The target is a nuclear transport factor 2 family protein from Paludibacterium sp.

Target sequence: MARQINGAVKVARAYFEAMANKDVAGVLALAAEQVTCDSPAGSLSGVQAYRGFHEGFARMLEKLTLQALFGDEERAVIVYRADTLPVKGGYVTEHLTVRAGKIVADQFIYDAAPYAAYLAALPQR

Starting nanobody, numbered sequentially along its chain: EVQLVESGGGVVQPGGSLRLSCVASRIPVRLYDMAWYRQTPGNQRDWLATIVPLGWTSYADSVKGRFTVSRDNAKNTVYLQMNSLRPEDTALYYCRDEARGYWGQGTLVTVSS

Predicted starting complex, target first:
């Protein structure tokens, strides 16, 4: 059996391309059934909740610009700039854990303060 | 400290409806992802629905089309409208602040004839 050198990097690249194209189905094809996702906005578990998160992200997303991608067979780190409805040009880092070709954990790391400020300025409804 | 208090559970016949409420204190529900979960005996809590700060919602396949999450920011309350209830919806229902991991105490829903 051939060993997958930098297997998580390969998954992360496909994941970033799908996310950047708002291809939520393509993102989910790379996710494990029990995927976990952790971010300043919340934590979730399971591919259905992960779909909901990525559908929301796709709605607010204007453009992603890849800055860096690193990793090995099991883990990858993607750094990118995100232009979104609330915040333009924000840096985002995702730390992905990959097992058997599927994302099992996705940790979003970004400065939440500009998003919180945007939300606080909206009228209460 | 944050408190989440669920209410609105009860006994209902199959095909019936209930609306659950989750009143939050010490956190504004408009600023955080708020979610509903349920738990049956012997199982882990299952995610059902989330409402995000911008108002978008998402649902587990098992409840999509039957359950609706919503909120009233002025009352600092999140709702779960449950329609077309089935016996398998019988569970303890929890509200959760996803950002900080706070759980409510739960409200029991029983669907039986």
């Amino acid at each position: 059996m051939a060993r997958q050198i930098n297997g998580a990097v390969k998954v992360a690249r496909a994941y970033f391309e799908a996310m950047a194209n708002k291809d939520v189905a393509g993102v989910l094809a790379l996710a494990a059934e029990q995927v976990t996702c952790d971010s300043p906005a919340g934590s979730l578990s399971g591919v259905q909740a992960y779909r909901g998160f990525h559908e929301g992200f796709a709605r607010m997303l204007e453009k992603l610009t890849l800055q860096a991608l690193f990793g090995d067979e099991e883990r990858a780190v993607i750094v990118y700039r995100a232009d979104t409805l609330p915040v333009k040009g924000g840096y985002v880092t995702e730390h992905l854990t990959v097992r058997a070709g599927k994302i099992v954990a996705d940790q979003f790391i970004y400065d939440a303060a500009p998003y919180a400020a945007y939300l606080a300025a909206l009228p209460q409804r | 400290e944050v408190q989440l208090v669920e209410s609105g559970g009860g006994v209902v016949q199959p095909g019936g409806s209930l609306r659950l409420s989750c009143v939050a204190s010490r956190i504004p529900v408009r600023l955080y992802d708020m979610a509903w979960y349920r738990q049956t005996p012997g199982n882990q809590r299952d995610w059902l629905a989330t409402i995000v700060p911008l108002g978008w919602t998402s649902y587990a396949d098992s409840v999509k089309g039957r359950f609706t999450v919503s909120r009233d920011n002025a009352k600092n309350t999140v709702y779960l409208q449950m329609n077309s209830l089935r016996p398998e919806d019988t569970a303890l229902y929890y509200c959760r602040d996803e950002a900080r991991g706070y759980w409510g105490q739960g409200t029991l829903v029983t669907v039986s004839s």

All structures and binding changes here are computed predictions, and none has been confirmed by measurement.

## Step 1: position 33

The binder's Asp33, in CDR1, only grazes the target's loop residue Ala41. Is D33W worth making for tighter binding? Likely yes: predicted binding improves. Trp33 rests against the target's Ala41 and Phe53, nonpolar partners that probably suit a broad ring better than a short acid. This variant becomes the parent, the design on which further swaps are made.

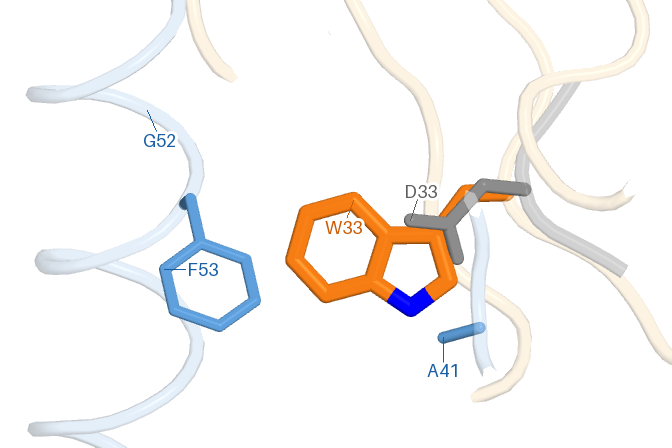
D33W beside target Ala41, Gly52 and Phe53, with the old side chain gray, the new one orange and the target blue. Only one of the repeated predictions is pictured each time, with dashes for its possible hydrogen bonds; the discussion ignores those that don't recur across predictions.

## Step 2: leucine at 33

W33L replaces the ring lying against the target's Ala41 and Phe53. Does it hurt or help? It is predicted to hurt, so Trp33 stays. Leu33 touches target Ala41 through Ser43 and forms a backbone hydrogen bond with Ala41, but loses Phe53, suggesting that reach matters as well as hydrophobicity.

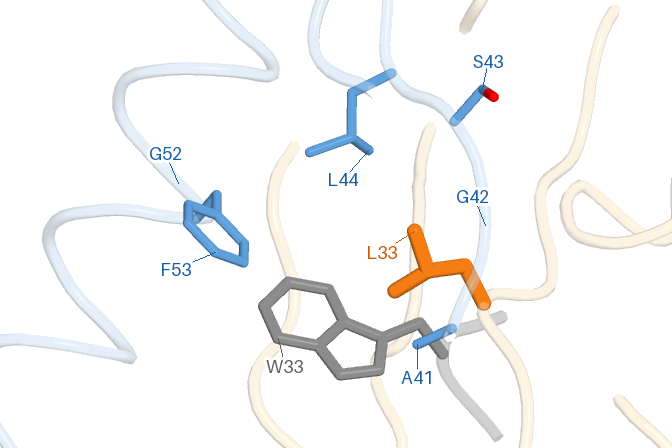
W33L with target Ala41 through Leu44, Gly52 and Phe53.

## Step 3: positions 31, 53 and 59

L31V/P53A/Y59F changes two binder residues touching the target's helical Leu119, plus Tyr59, whose backbone hydrogen-bonds to target Arg51. Does it bind more tightly than the parent? No, predicted binding is far weaker, and the parent stays. No reliable pose emerges, so contacts cannot explain the loss.

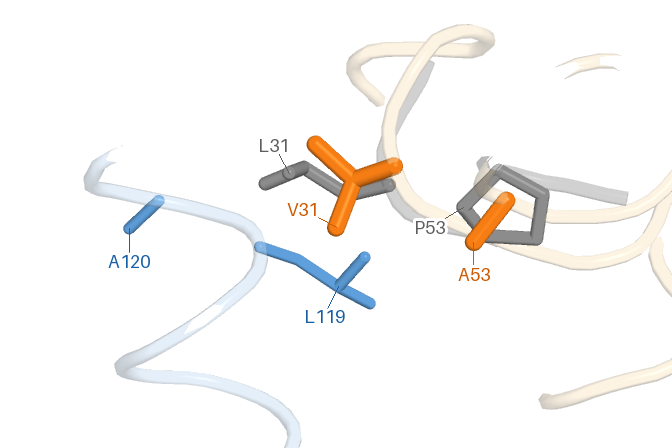
P53A and L31V overlaid on the parent's pose, near target Leu119 and Ala120.

## Step 4: positions 53, 54 and 99

The binder's Pro53 and Leu54 lean on target Leu119, while its Ala99 brushes Ala41 and Gly42. Does P53A/L54F/A99I weaken or strengthen the grip? The modelled grip weakens greatly, and the swaps are dropped. The binder's placement is uncertain, and no single swap can be blamed.

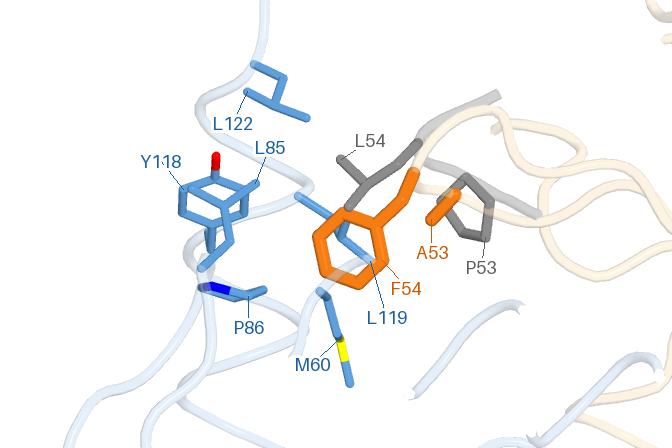
L54F and P53A overlaid on the parent's pose, near target Met60, Pro86, Tyr118 and Leu119.

## Step 5: tyrosine at 33

The binder's Trp33 still meets target Ala41 and Phe53. Is W33Y worth synthesizing? Probably not: predicted binding is about the same, and Trp33 remains. Tyr33 keeps both partners, adding target Leu44 and a backbone hydrogen bond with Ala41, while binder Arg30 and Tyr59 lose contacts. Another large aromatic seems able to span this patch.

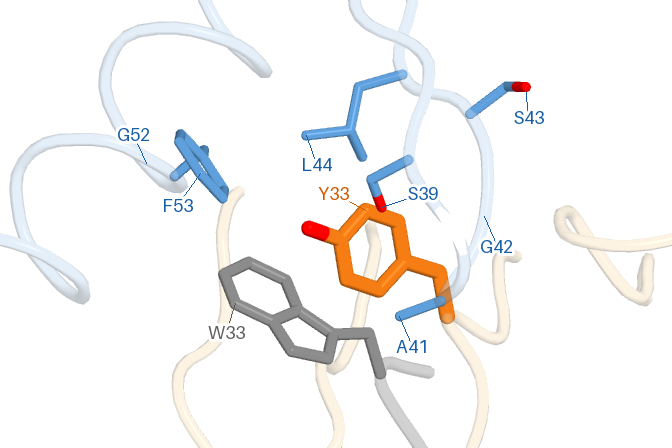
W33Y with target Ala41, Leu44 and Phe53.

## Step 6: position 52

The binder's Val52, in CDR2, has no lasting contact with the target. Does V52F hurt or help? It is predicted to help greatly and joins the parent. Phe52 settles against the target's helical Gly52 and Phe53. Glycine has no side chain, so it plausibly leaves room for a ring to lie close. Binder Leu31, Tyr32 and Trp33 also gain contacts, hinting at a snugger overall fit.

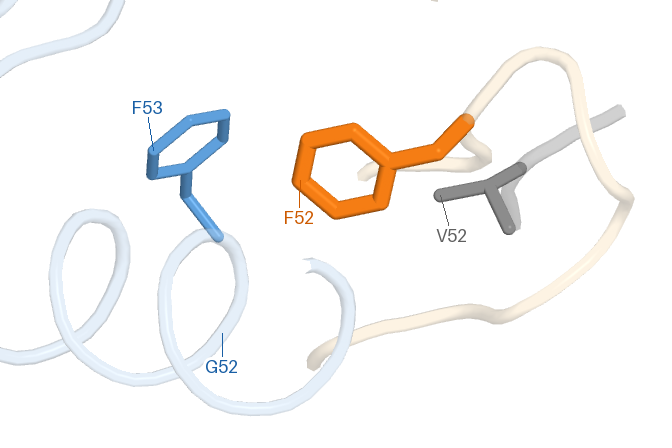
V52F with target Gly52 and Phe53.

## Step 7: positions 52, 54 and 59

F52L/L54V/Y59F alters the binder's ring on target Gly52 and Phe53, its leucine among Met60, Pro86, Tyr118 and Leu119, and its tyrosine grazing Gln48 and Arg51. Is binding tighter? No, it is computed to be much weaker, and the parent stands. Shrinking two packed side chains may be costly, but there is no trustworthy pose to show it.

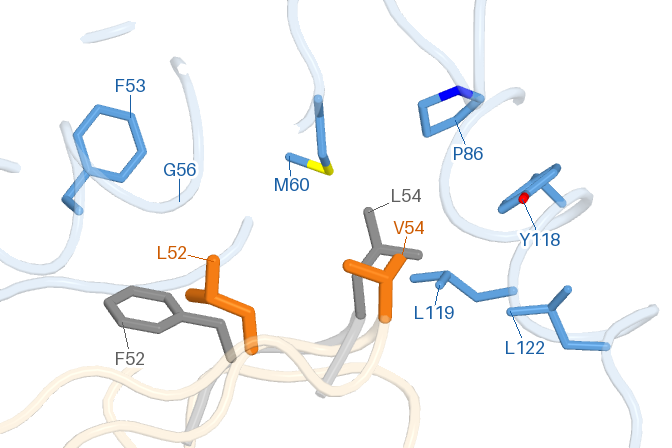
L54V and F52L near target Phe53, Met60, Pro86, Tyr118 and Leu119.

## Step 8: positions 31, 54 and 56

The binder's Leu31 touches target Ala116 and Leu119, its Leu54 sits in the pocket around Met60 and Tyr118, and its Trp56 covers Gly56. Does L31Y/L54I/W56I weaken or strengthen the grip? It weakens the predicted grip sharply and is discarded. Yet all those contacts persist, and Ile56 adds target Arg59 and Met60, so the contacts leave this result unexplained.

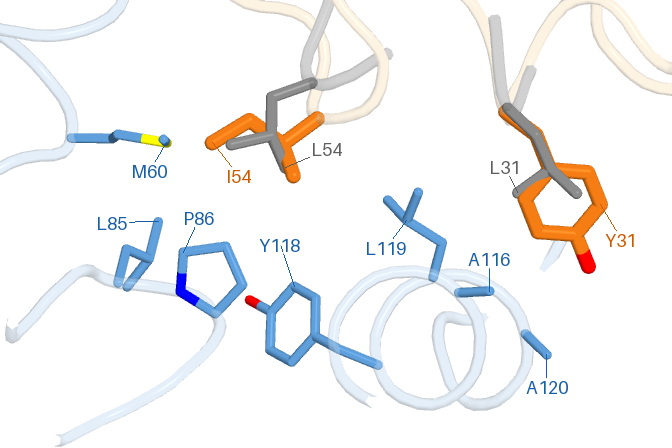
L54I and L31Y near target Met60, Pro86, Ala116, Tyr118 and Leu119.

## Step 9: positions 53, 54 and 98

The binder's Pro53 rests on target Leu119, Leu54 occupies its pocket, and Glu98 in CDR3 pairs backbones with Ser43. Is P53A/L54F/E98G worth making? Likely yes: predicted binding improves, and all three swaps carry forward.

Phe54 keeps the pocket contacts and adds target Tyr115, while Ala53 and Gly98 touch only lightly. Fuller packing among the target's tyrosines may help, though no swap is isolated. P53A and L54F also appeared in step 4, so the third swap or the parent evidently matters.

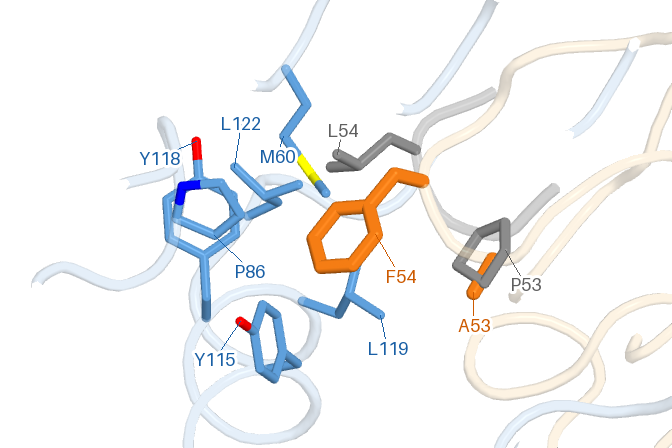
L54F and P53A with target Met60, Pro86, Tyr115, Tyr118 and Leu119.

## Step 10: positions 28, 58 and 99

The binder's Ser58 touches target Gly52, while its Pro28 and Ala99 make no consistent contact. Does P28T/S58A/A99V hurt or help? It is expected to help and becomes the parent. Ala58 stays on Gly52, Val99 skims target Pro40 through Gly42, and Thr28 remains clear. Binder Arg30 gains a hydrogen bond to the Leu119 backbone, and Gly98 gains backbone bonds to Ser43. The benefit may be indirect and belongs to the group.

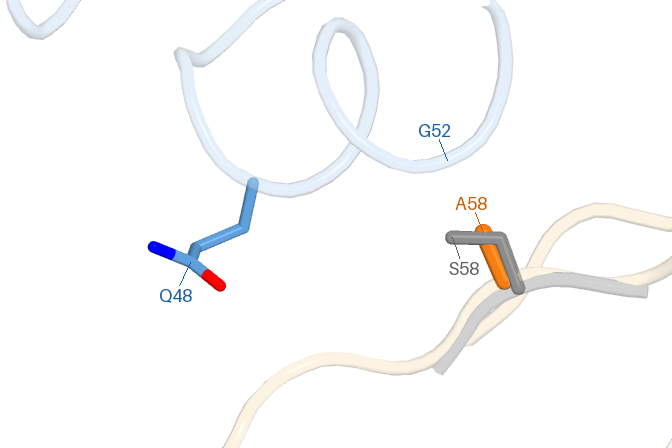
S58A with target Gln48 and Gly52.

## Step 11: phenylalanine at 33

The binder's Trp33 now covers target Ser39, Ala41 through Leu44, and Phe53, and pairs backbones with Ala41. Does W33F bind more tightly? No, less tightly by prediction, so Trp33 stays. Phe33 keeps the backbone bond but loses Ser39 and Ser43. Being aromatic seems insufficient: the extra reach or polar group of tryptophan and tyrosine may count.

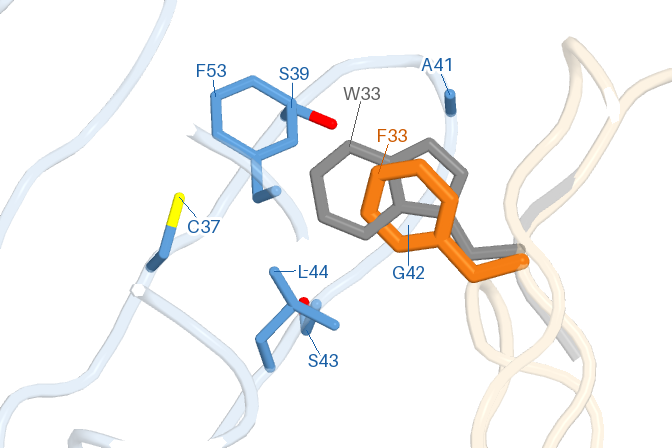
W33F with target Ser39, Ala41 through Leu44, and Phe53.

## Step 12: positions 31, 54 and 56

The binder's Leu31 meets target Ala116 and Leu119, and Phe54 fills its pocket. Its Trp56 lies on Gly56, Phe57 and Met60 and hydrogen-bonds to the Gly52 backbone. Does L31F/F54V/W56R weaken or strengthen the grip? The predicted grip is far weaker, and the parent stands. The binder docks differently, with Phe31 at target Lys88 and Val54 at Glu62, Asp83 and Thr84. Losing two aromatic anchors may undermine the original pose.

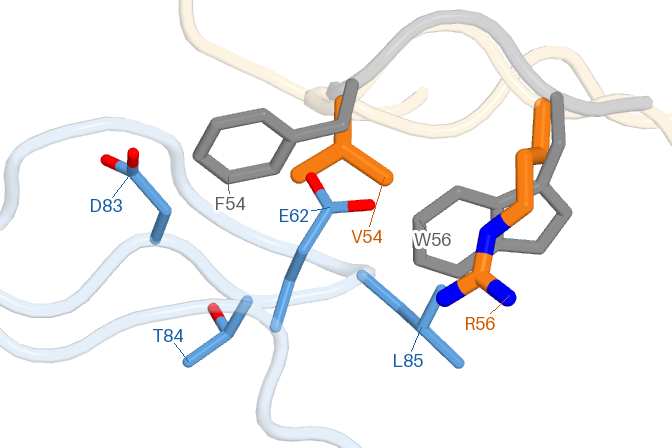
F54V and W56R, with the designs superimposed, near target Glu62, Asp83, Thr84 and Leu85.

## Step 13: position 32

The binder's Tyr32 leans on target Ala41. Is Y32L worth synthesizing? Probably not: modelled binding looks essentially unchanged, and Tyr32 is kept. Leu32 also touches Ala41, suggesting that this modest contact needs no ring.

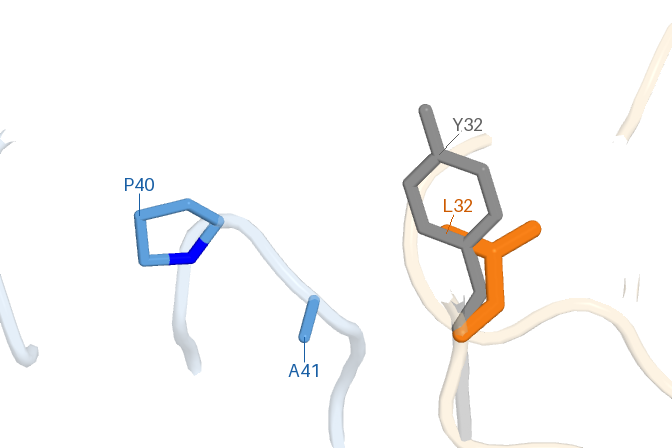
Y32L with target Pro40 and Ala41.

## Step 14: position 98

The binder's Gly98 hydrogen-bonds through its backbone to Ser43, on a target strand. Does G98L hurt or help? It is predicted to hurt badly, so Gly98 remains. Leu98 makes no stable contact, the pose shifts, and binder Trp56 loses its hydrogen bond. Glu98 once paired with Ser43 too, so glycine is not the only option; leucine's branched bulk may fit poorly in this parent.

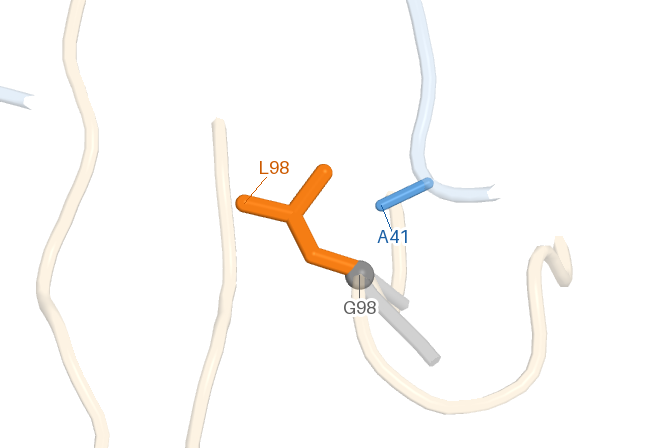
G98L, with the designs superimposed, near target Ala41.

## Step 15: leucine at 52

The binder's Phe52 contacts target Leu44, Gly52 and Phe53. Does F52L bind more tightly? No, far less tightly in the prediction, and Phe52 stays. Leu52 retains only Phe53, and binder Trp56, Ala58 and Gly98 each lose an interaction. The ring apparently bridges the target's strand and helix and steadies its neighbors.

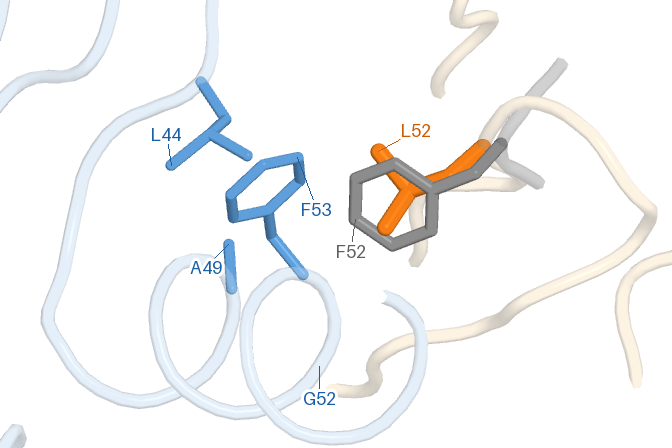
F52L with target Leu44, Ala49, Gly52 and Phe53.

## Step 16: positions 30, 31 and 58

The binder's Arg30 touches target Leu119 and hydrogen-bonds to its backbone, Leu31 meets Ala116 and Leu119, and Ala58 sits on Gly52. Does R30E/L31K/A58D weaken or strengthen the grip? The computed grip weakens severely, and the swaps are dropped. No dependable pose forms. Charges may be unwelcome at the nonpolar contacts, and glutamate's side chain cannot donate arginine's hydrogen bond.

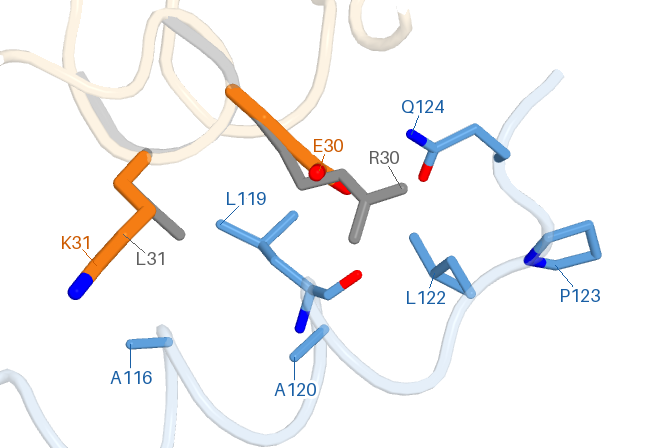
L31K and R30E overlaid on the parent's pose, near target Ala116, Leu119 and Gln124.

## Step 17: positions 33, 52 and 56

W33Y/F52M/W56V replaces the binder rings covering the target's Ala41 loop, Leu44 and the helix from Gly52 to Met60. Is it worth making? No, it is expected to bind far worse, and the parent stays. Met52 keeps its predecessor's partners, but Tyr33 misses target Phe53 and Val56 holds only Gly56. Reduced coverage is a plausible shared cause.

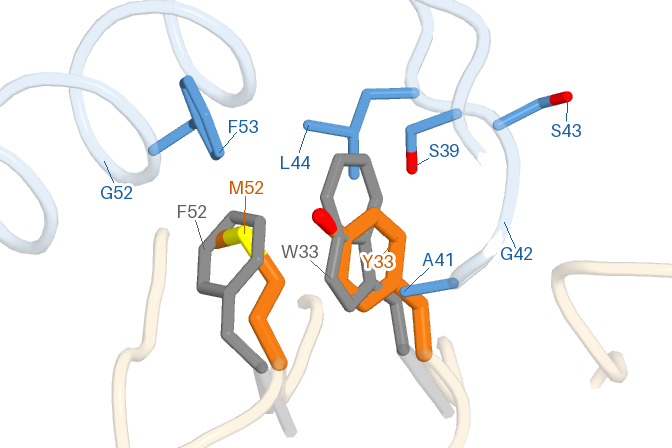
W33Y and F52M near target Ala41, Leu44, Gly52 and Phe53.

## Step 18: positions 53, 54 and 56

The binder's Ala53 brushes target Leu119, Phe54 fills the neighboring pocket, and Trp56 covers the Gly56 helix. Does A53P/F54S/W56M hurt or help? It hurts predicted binding greatly and is set aside. The binder adopts another pose, with Pro53 on target Pro40 and Ala41, Ser54 unengaged and Met56 grazing Asp111 and Ala113. As in step 12, losing both rings may unseat it.

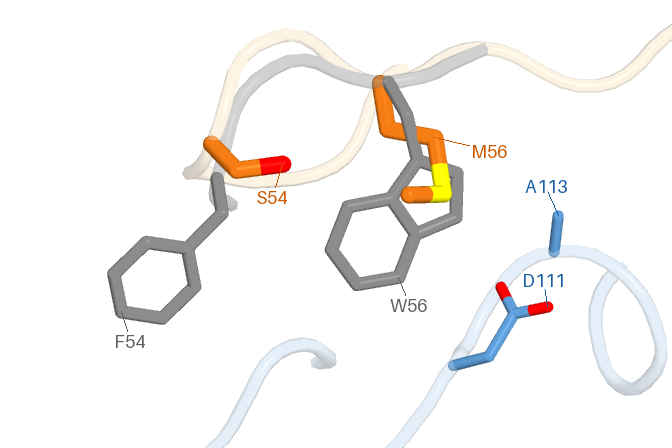
W56M and F54S, with the designs superimposed, near target Asp111 and Ala113.

## Step 19: positions 54, 59 and 98

F54Y/Y59Q/G98L changes the binder's pocket ring, a tyrosine grazing target Arg51, and the glycine bonded to Ser43. Is binding tighter? No, it is predicted to be much weaker, and the parent stands. Tyr54 touches only target Leu85, Gln59 has no steady partner, and Leu98 loses the Ser43 bonds. The pocket may dislike a hydroxyl, but G98L alone was already very costly.

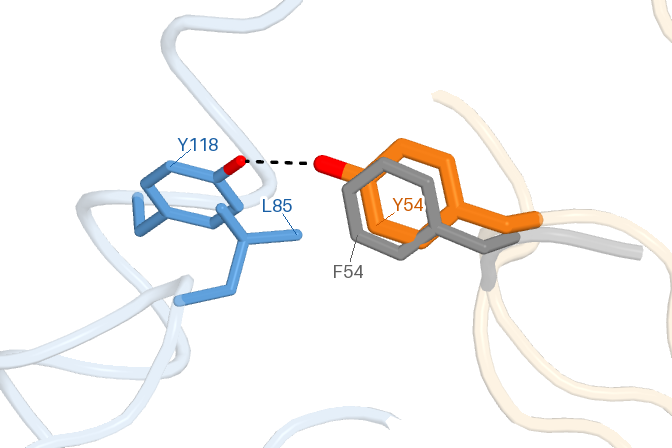
F54Y, with the designs superimposed, near target Leu85 and Tyr118.

## What this target wants

The best design comes from step 10 and carries P28T/D33W/V52F/P53A/L54F/S58A/E98G/A99V. It has a confidently modelled interface and is predicted to bind far better than the start.

Final sequence: EVQLVESGGGVVQPGGSLRLSCVASRITVRLYWMAWYRQTPGNQRDWLATIFAFGWTAYADSVKGRFTVSRDNAKNTVYLQMNSLRPEDTALYYCRDGVRGYWGQGTLVTVSS

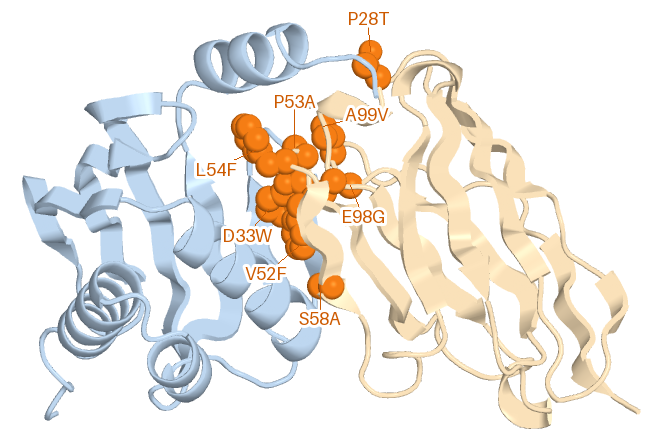
The final complex, with the target pale blue, the binder pale orange and side chains differing from the start as orange spheres.

The predictions favor large aromatics on the target's nonpolar surfaces. The clearest evidence is for binder Phe52, bridging target Leu44, Gly52 and Phe53, and Trp33, spanning the Ala41 loop and Phe53; tyrosine served about equally at 33 in an earlier parent. Binder Phe54, among target Met60, Pro86, Tyr115, Tyr118 and Leu119, and Trp56, along the Gly56 helix, also appear important, though they were only changed in groups.

Around this core, the models favor keeping binder Arg30 and Leu31 against target Leu119, a small Ala58 against Gly52, and Gly98 bonded to Ser43, while position 32 accepts leucine. They argue against shrinking the rings at 33 and 52 or placing leucine at 98 and, less certainly, against removing the rings at 54 and 56 or adding charges at 31 and 58.